# Nanobody substitutions at the interface with a DUF3253 domain-containing protein

The target was a DUF3253 domain-containing protein.

Target sequence: MIDTNDADQNAASSGANAIGTSDPVAVDPVASVILEVLGAAKPGGFVSPEEVARAVAEARRKRNDPPDLWRRYLAAVKQQAIHLARAGEIQVLRKGQPVGDPARVKGVIRYRLPS

Starting nanobody, numbered sequentially along the chain: EVQLVESGGGLVQAGGFLRLSCELRGSTFDNTIMAWFRQAPGKEREFVAGMGVFPNYGEFVKGRFTISRDNAKSTVYLQMSSLKPEDTAIYFCARNRRYIHRNDPASYDYWGRGTQVTVSS

In silico complex, binder last:
């Protein structure tokens, strides 16, 4: 399956999918980290936006970067999480419950893979 | 055409080491999980190690193997040390773009042909 984003779930796919053919479209680098962190969590486990932002920061850290570099990535993480949730790739949760519209949620949120 | 080309397998004595390489050709390497699985005769394919941004390992190989990647060369590596006869298997390179269920072979969309690792006692 190739959605409006990039992930290609079809086994043994061959050929190029330039603009919607056989080679899958590249995933946004931040979205990739969200999926990787969630994939490494315990089954059914929750992950905070900060945990993802810290992973993004560590992947990009340079020698003189400050300890709080991760704060610079929080907005990008949240925006990509909305994108992924709308595509059905993850769930955004508040108080342990999936939210209806991830773009309008406020307060403390968590992420997980769909069950 | 997407191809995964493994190399570096061979025969080695117990306690020895090998470095496997896998080059991805014909598709995007960045922002993917590259993984190593292995399959011994009569057994199911099992997860050895995977790496997108950070490494992850199967519990039974923890500490002995190190996965790494070089995005400029579109290549993932498996440095194997302290090898044991039970590590004898065909080692497969695989790519996963979705990053979910990464220990599950069904999550991988492309597979190499495999490289044989044989560890003699």
């Amino acid at each position: 399956m190739i959605d409006t984003n990039d992930a290609d779930q079809n086994a043994a796919s061959s050929g190029a999918n330039a603009i919607g053919t056989s080679d899958p479209v590249a995933v946004d680098p931040v979205a990739s980290v969200i999926l990787e962190v969630l994939g490494a969590a315990k089954p059914g486990g929750f992950v905070s936006p900060e945990e993802v932002a810290r992973a993004v920061a560590e992947a990009r850290r340079k020698r003189n970067d400050p300890p709080d570099l991760w704060r610079r990535y929080l907005a990008a993480v949240k925006q990509q999480a909305i994108h992924l949730a709308r595509a059905g790739e993850i769930q955004v949760l508040r108080k342990g419950q999936p939210v209806g519209d991830p773009a309008r949620v406020k307060g403390v949120i968590r992420y997980r893979l769909p069950s | 055409e997407v191809q995964l080309v493994e190399s570096g397998g061979g025969l080695v004595q117990a306690g020895g080491f090998l470095r496997l390489s896998c080059e991805l050709r014909g598709s995007t390497f960045d922002n993917t999980i590259m993984a190593w699985f292995r399959q011994a005769p009569g057994k199911e394919r099992e997860f050895v190690a995977g790496m997108g941004v950070f490494p992850n390992y199967g519990e039974f190989v923890k500490g002995r193997f190190t996965i790494s990647r070089d995005n400029a060369k579109s290549t993932v590596y498996l440095q194997m040390s302290s090898l044991k006869p039970e590590d004898t298997a065909i080692y497969f390179c695989a790519r996963n773009r979705r990053y979910i269920h990464r220990n599950d072979p069904a999550s991988y969309d492309y597979w190499g042909r495999g490289t044989q690792v044989t560890v003699s006692s």

All structures and effects on binding described here were computational predictions, not measurements.

## CDR3 and the target helix

The first mutant carried R95N in the binder's CDR3, where the arginine had only grazed target P24. Its predicted binding was worse than that of the parent, the best design at that point, so the starting sequence was retained. The mutant could not be placed reliably on the target, and so slight an original contact did not explain the loss.

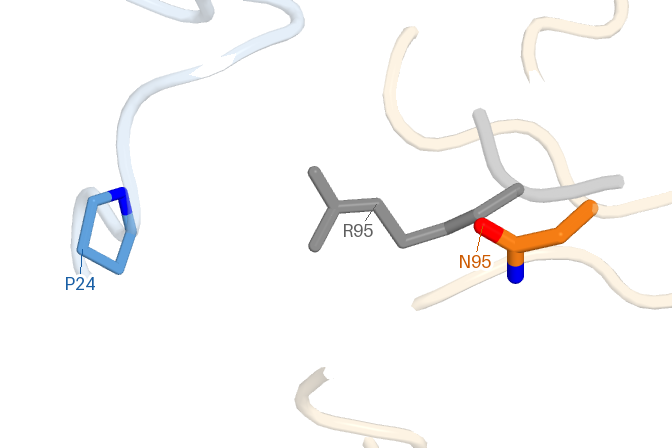
R95N near target P24, with the old side chain in gray, the new one in orange and the target in blue. The close-ups each come from a single predicted structure, whose polar contacts are dashed; the text goes by what most predictions agree on, which may be fewer bonds.

R102F replaced a CDR3 arginine that formed a salt bridge with target E36 and rested against target A40. The computed verdict was neutral, and the substitution was not kept. The mutant's binding mode was uncertain, leaving it unclear whether the ring made up for the salt bridge.

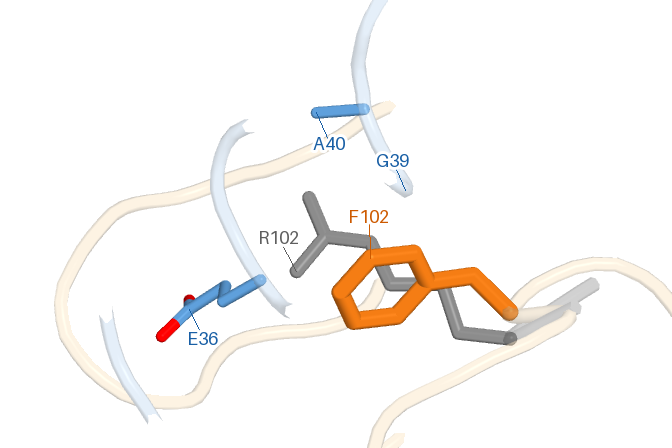
R102F with target E36, G39 and A40.

Y99G removed a CDR3 ring that lay against the target helix at S32, L35 and E36. In the prediction it appeared to boost binding greatly, and the mutant became the parent. G99 only brushed target L35, E36 and G39, but the binder shifted: N31 gained a backbone hydrogen bond to target S32, I33 met target E36, and R95 formed a salt bridge with target D23. The tyrosine may have obstructed a better fit, or glycine may have let the loop bend differently.

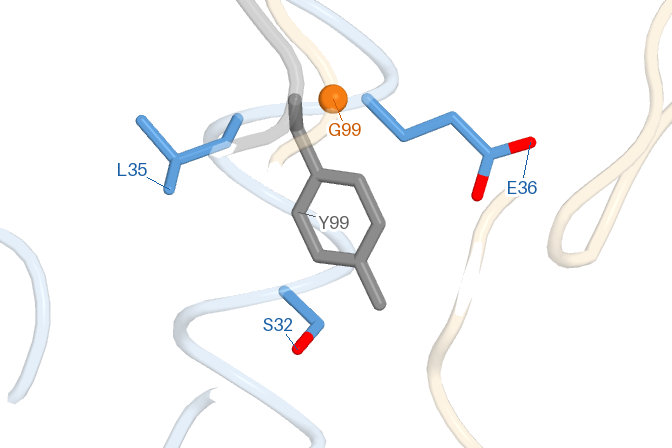
Y99G with target S32, L35 and E36.

In G58A+I100R+R102F, G58 had made no stable contact, I100 had leaned on target L35 and L113, and R102 had still engaged target E36 and A40. The predicted hold was tighter, and all three substitutions were carried forward. A58 remained unengaged and R100 only skimmed target G39 and L113, while F102 lay against target E36, G39 and A40, with a hydrogen bond between its backbone and that of G39.

In the shifted pose, binder N56 hydrogen-bonded to target E36, R98 reached target L35, and H101 bonded to the backbone of target L38. Binder S27 lost its bond to target D23, and N31 left target P29 and S32. Since R102F alone had been neutral in an earlier parent, any benefit from it probably depended on the surrounding sequence.

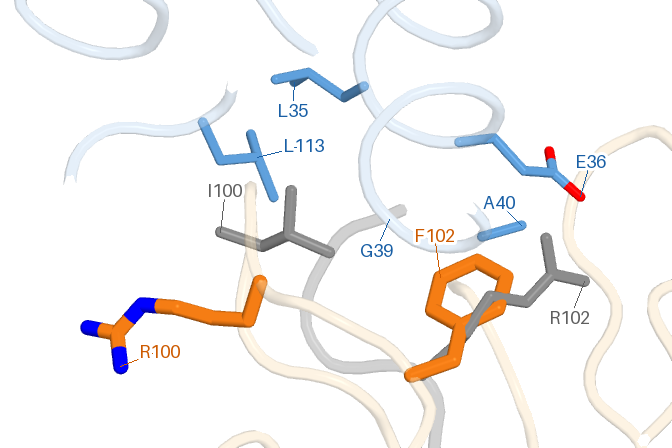
R102F and I100R with target L35, E36, G39, A40 and L113.

## CDR2 and its neighboring loops

G52S+R98F+F102L altered three contacting residues. G52 had formed a backbone hydrogen bond to target E36, R98 had touched target A26 and L35 and formed a salt bridge with E89, and F102 had covered target E36, G39 and A40. Predicted binding was far worse than that of the parent, which was retained. No reliable pose emerged. Loss of the salt bridge or crowding at position 52 could have contributed, but the effects were inseparable.

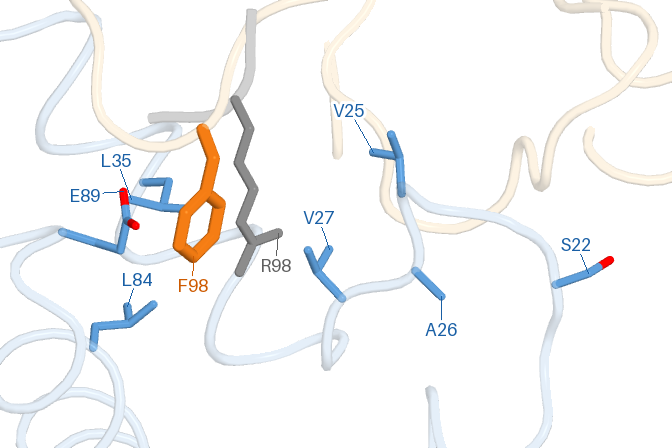
R98F with nearby target residues, including A26, L35, L84 and E89.

F54Y added a hydroxyl to a CDR2 residue that sat against target E36, V37 and A55 and made a backbone hydrogen bond to E36. The computed verdict was strongly unfavorable, and F54 stayed. The mutant had no dependable pose, but the hydroxyl may have lacked room or a polar partner near the target's valine and alanine.

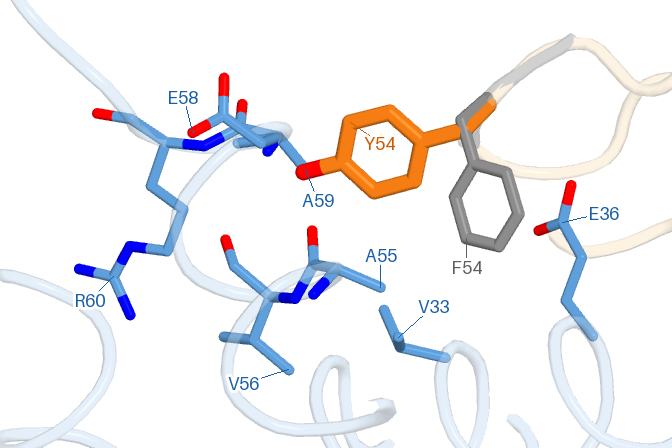
F54Y laid onto the parent's pose, with target residues including V33, E36, A55 and A59.

G52H+V53L+R98F again changed G52 and R98, the partners of target E36 and E89, along with V53, which touched target V33 and also made a backbone bond to E36. As modelled, the combination appeared to compromise binding severely and was discarded. Its contacts could not be assigned with confidence. Both mutants that gave position 52 a side chain also carried R98F, so either change could have been responsible, as could V53L here.

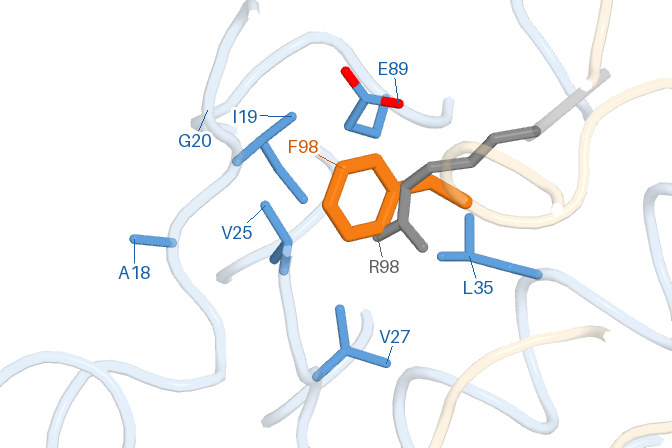
R98F with target residues including V25, V27, L35 and E89.

T28S+N103G trimmed one residue in CDR1 and one in CDR3, neither in steady contact with the target. The expected hold was tighter, and this mutant became the parent. Neither new residue made a lasting contact, so the contacts did not explain the gain. An indirect effect on loop shape was possible, as G103 directly followed binder F102.

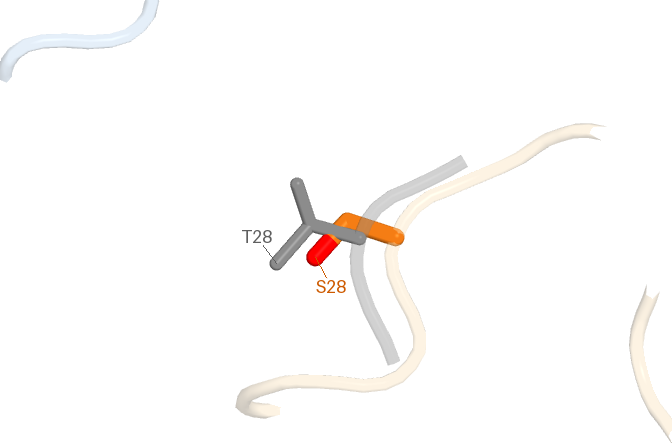
T28S, with no target residue close enough to be drawn.

N56E+F102V replaced an asparagine that hydrogen-bonded to target E36 and touched A40, together with the ring lying over target E36, G39 and A40. Modelled binding was far worse than the parent's, and neither substitution was kept. No trustworthy pose was obtained. A glutamate beside target E36 would plausibly be repelled, and valine would cover less surface than phenylalanine, but neither effect was isolated.

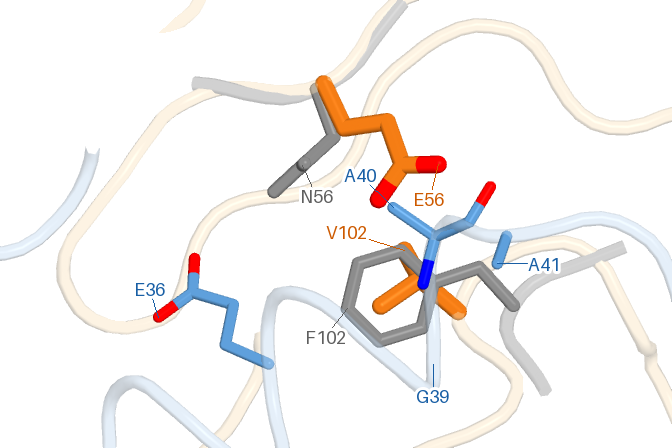
F102V and N56E laid onto the parent's pose, with target E36, G39, A40 and A41.

V53A+F54M changed the CDR2 pair that rested on target V33, E36, V37 and A55. The predicted verdict was unfavorable, and the parent stood. The pose moved, although both backbone bonds to target E36 survived and M54 reached the same residues as F54. A53 no longer touched target V33, so reduced nonpolar packing may have mattered, as may methionine's greater flexibility.

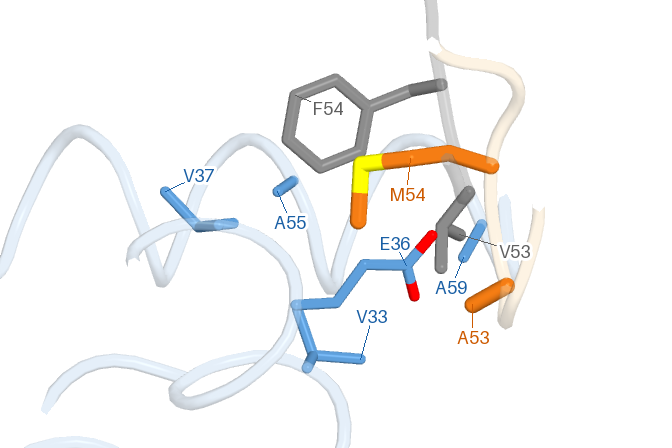
F54M and V53A with target V33, E36, V37, A55 and A59.

V53H+N56W+F102S replaced three partners of target E36, which between them also touched target V33, G39 and A40. In the prediction, the set appeared to weaken binding greatly and was dropped. H53 kept the valine's contacts and added a hydrogen bond to target S32. W56 lay against target E36 and A40 without the asparagine's hydrogen bond, and S102 bonded to target G39 without the ring's packing. As the pose shifted, binder H101 also lost its bond to target L38. The new polar contacts apparently did not repay these losses.

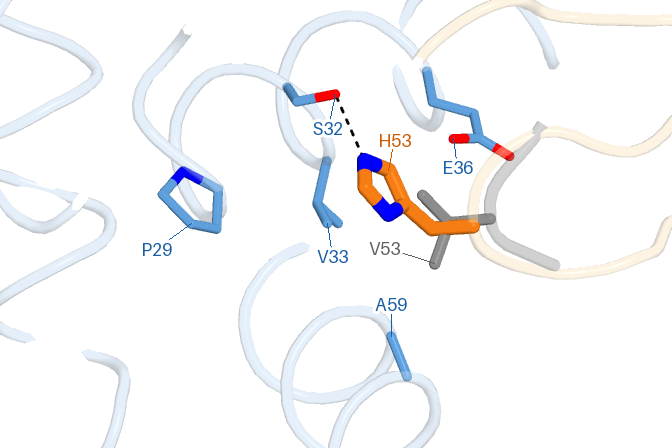
V53H with target P29, S32, V33, E36 and A59.

F54L exchanged the ring against target E36, V37 and A55 for a branched aliphatic side chain. The computed hold was neither tighter nor looser, and F54 was retained. L54 preserved the backbone bond to target E36 and settled against target A55, E58 and A59, while binder V53 moved from target V33 to A59. Taken with F54Y, this suggested that a nonpolar side chain mattered more here than an aromatic one.

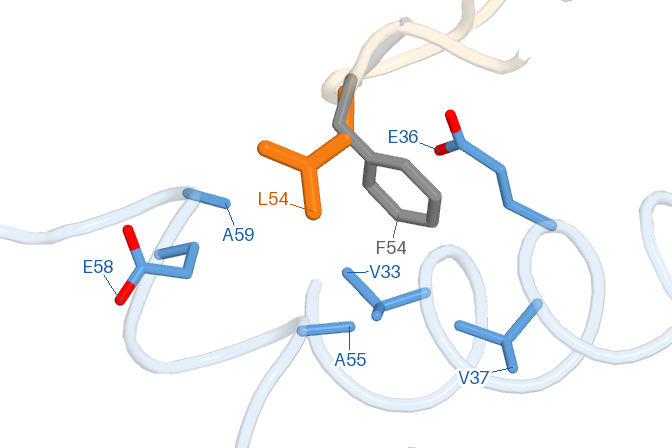
F54L with target V33, E36, V37, A55, E58 and A59.

## CDR1, CDR3 and the target loops

In I33V+M34L+H101Y, binder I33 had touched target E36, and M34 had lacked a stable contact. H101 had bonded to the backbone of target L38 and A41 and rested on P43 and L113. Predicted binding was better than that of the parent, which this mutant replaced. In the adjusted pose, neither V33 nor L34 of the binder engaged the target steadily. Y101 spread over target G39, A41, K42, P43 and L113 and hydrogen-bonded to the backbone of G44. This broader coverage was a plausible source of the gain, although the substitutions were not tested separately.

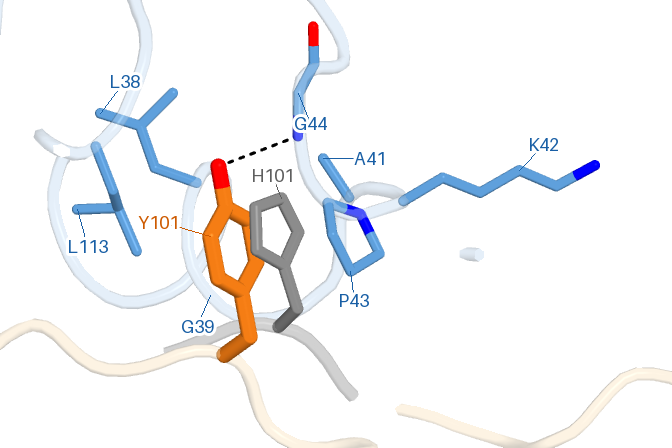
H101Y with target L38, G39, A41, K42, P43, G44 and L113.

R98E reversed the charge of the residue that lay against target L35 and formed a salt bridge with target E89. The modelled verdict was unfavorable, and R98 remained. E98 still touched target L35, but the salt bridge was gone, the pose shifted, and binder N31 lost contact with target V27. A positive charge probably suited this position because of the nearby target glutamate.

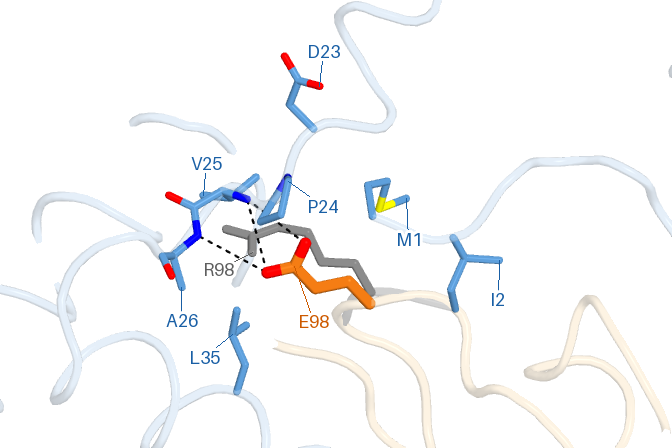
R98E, with the parent laid onto the new pose and target residues including D23, P24, A26 and L35.

Y101L removed the ring that spanned the target loop around P43 and bonded to the backbone of target G44. By computation it appeared to compromise binding severely, and Y101 was kept. L101 reached only target P43 and L113, and in the altered pose binder N56 no longer rested on target A40. Hydrophobicity alone seemed insufficient at a site where both histidine and tyrosine had offered a flat ring and hydrogen bonding.

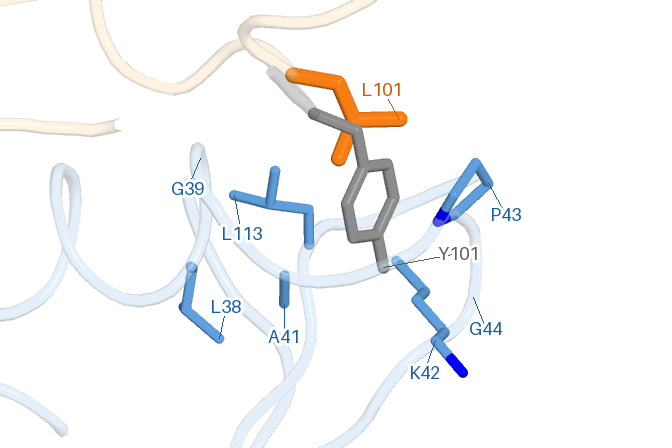
Y101L with target L38, G39, A41, K42, P43, G44 and L113.

In D30Y+N31L+V53Q, D30 had made no lasting contact, N31 had touched target V27, and V53 had engaged target V33 and E36. The predicted hold was essentially unchanged, so the parent was retained. The binder shifted, with Y30 meeting target V27 and L31 covering target V27, P29 and S32. Q53 kept the valine's contacts and added a hydrogen bond to the backbone of target P29. Why these extra contacts brought no gain was unclear.

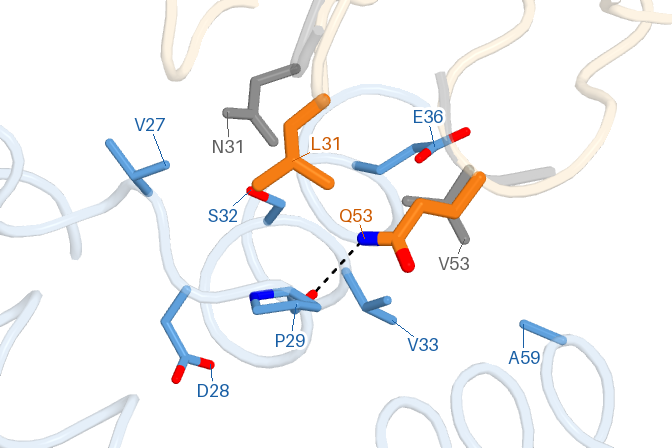
V53Q and N31L with target residues including V27, P29, S32, V33 and E36.

## The complete interface

The best design carried T28S+I33V+M34L+G58A+Y99G+I100R+H101Y+R102F+N103G. It was predicted to bind far better than the starting nanobody, and its interface was modelled with confidence.

Final sequence: EVQLVESGGGLVQAGGFLRLSCELRGSSFDNTVLAWFRQAPGKEREFVAGMGVFPNYAEFVKGRFTISRDNAKSTVYLQMSSLKPEDTAIYFCARNRRGRYFGDPASYDYWGRGTQVTVSS

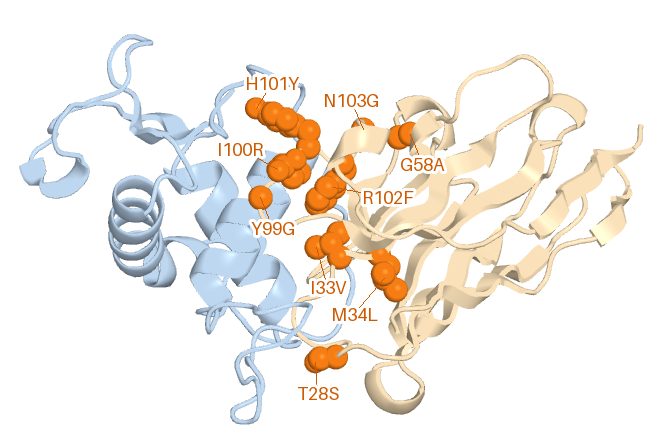
The final complex, with the target in pale blue, the binder in pale orange and side chains that differ from the start as orange spheres.

The predictions favored a binder that surrounded target E36 with hydrogen bonds, from the backbone of G52, V53 and F54 and from N56. Position 54 suited a nonpolar side chain, either phenylalanine or leucine. Position 53 suited valine against target V33, although glutamine was tolerated in one combination.

In CDR3, the predictions favored a positive R98 opposite target E89, glycine in place of a bulky ring at 99, and a hydrogen-bonding aromatic at 101 along the target loop around P43. F102 covered target E36, G39 and A40, and every mutant that replaced it fared far worse, though always with other substitutions present.

The clearest changes to avoid, as modelled, were tyrosine at 54, a negative charge at 98 and leucine at 101. Enlarging G52 and replacing N56 were also suspect, but only on the evidence of combined substitutions. Additional contacts from CDR1 around target V27 brought no predicted advantage in the combination tested.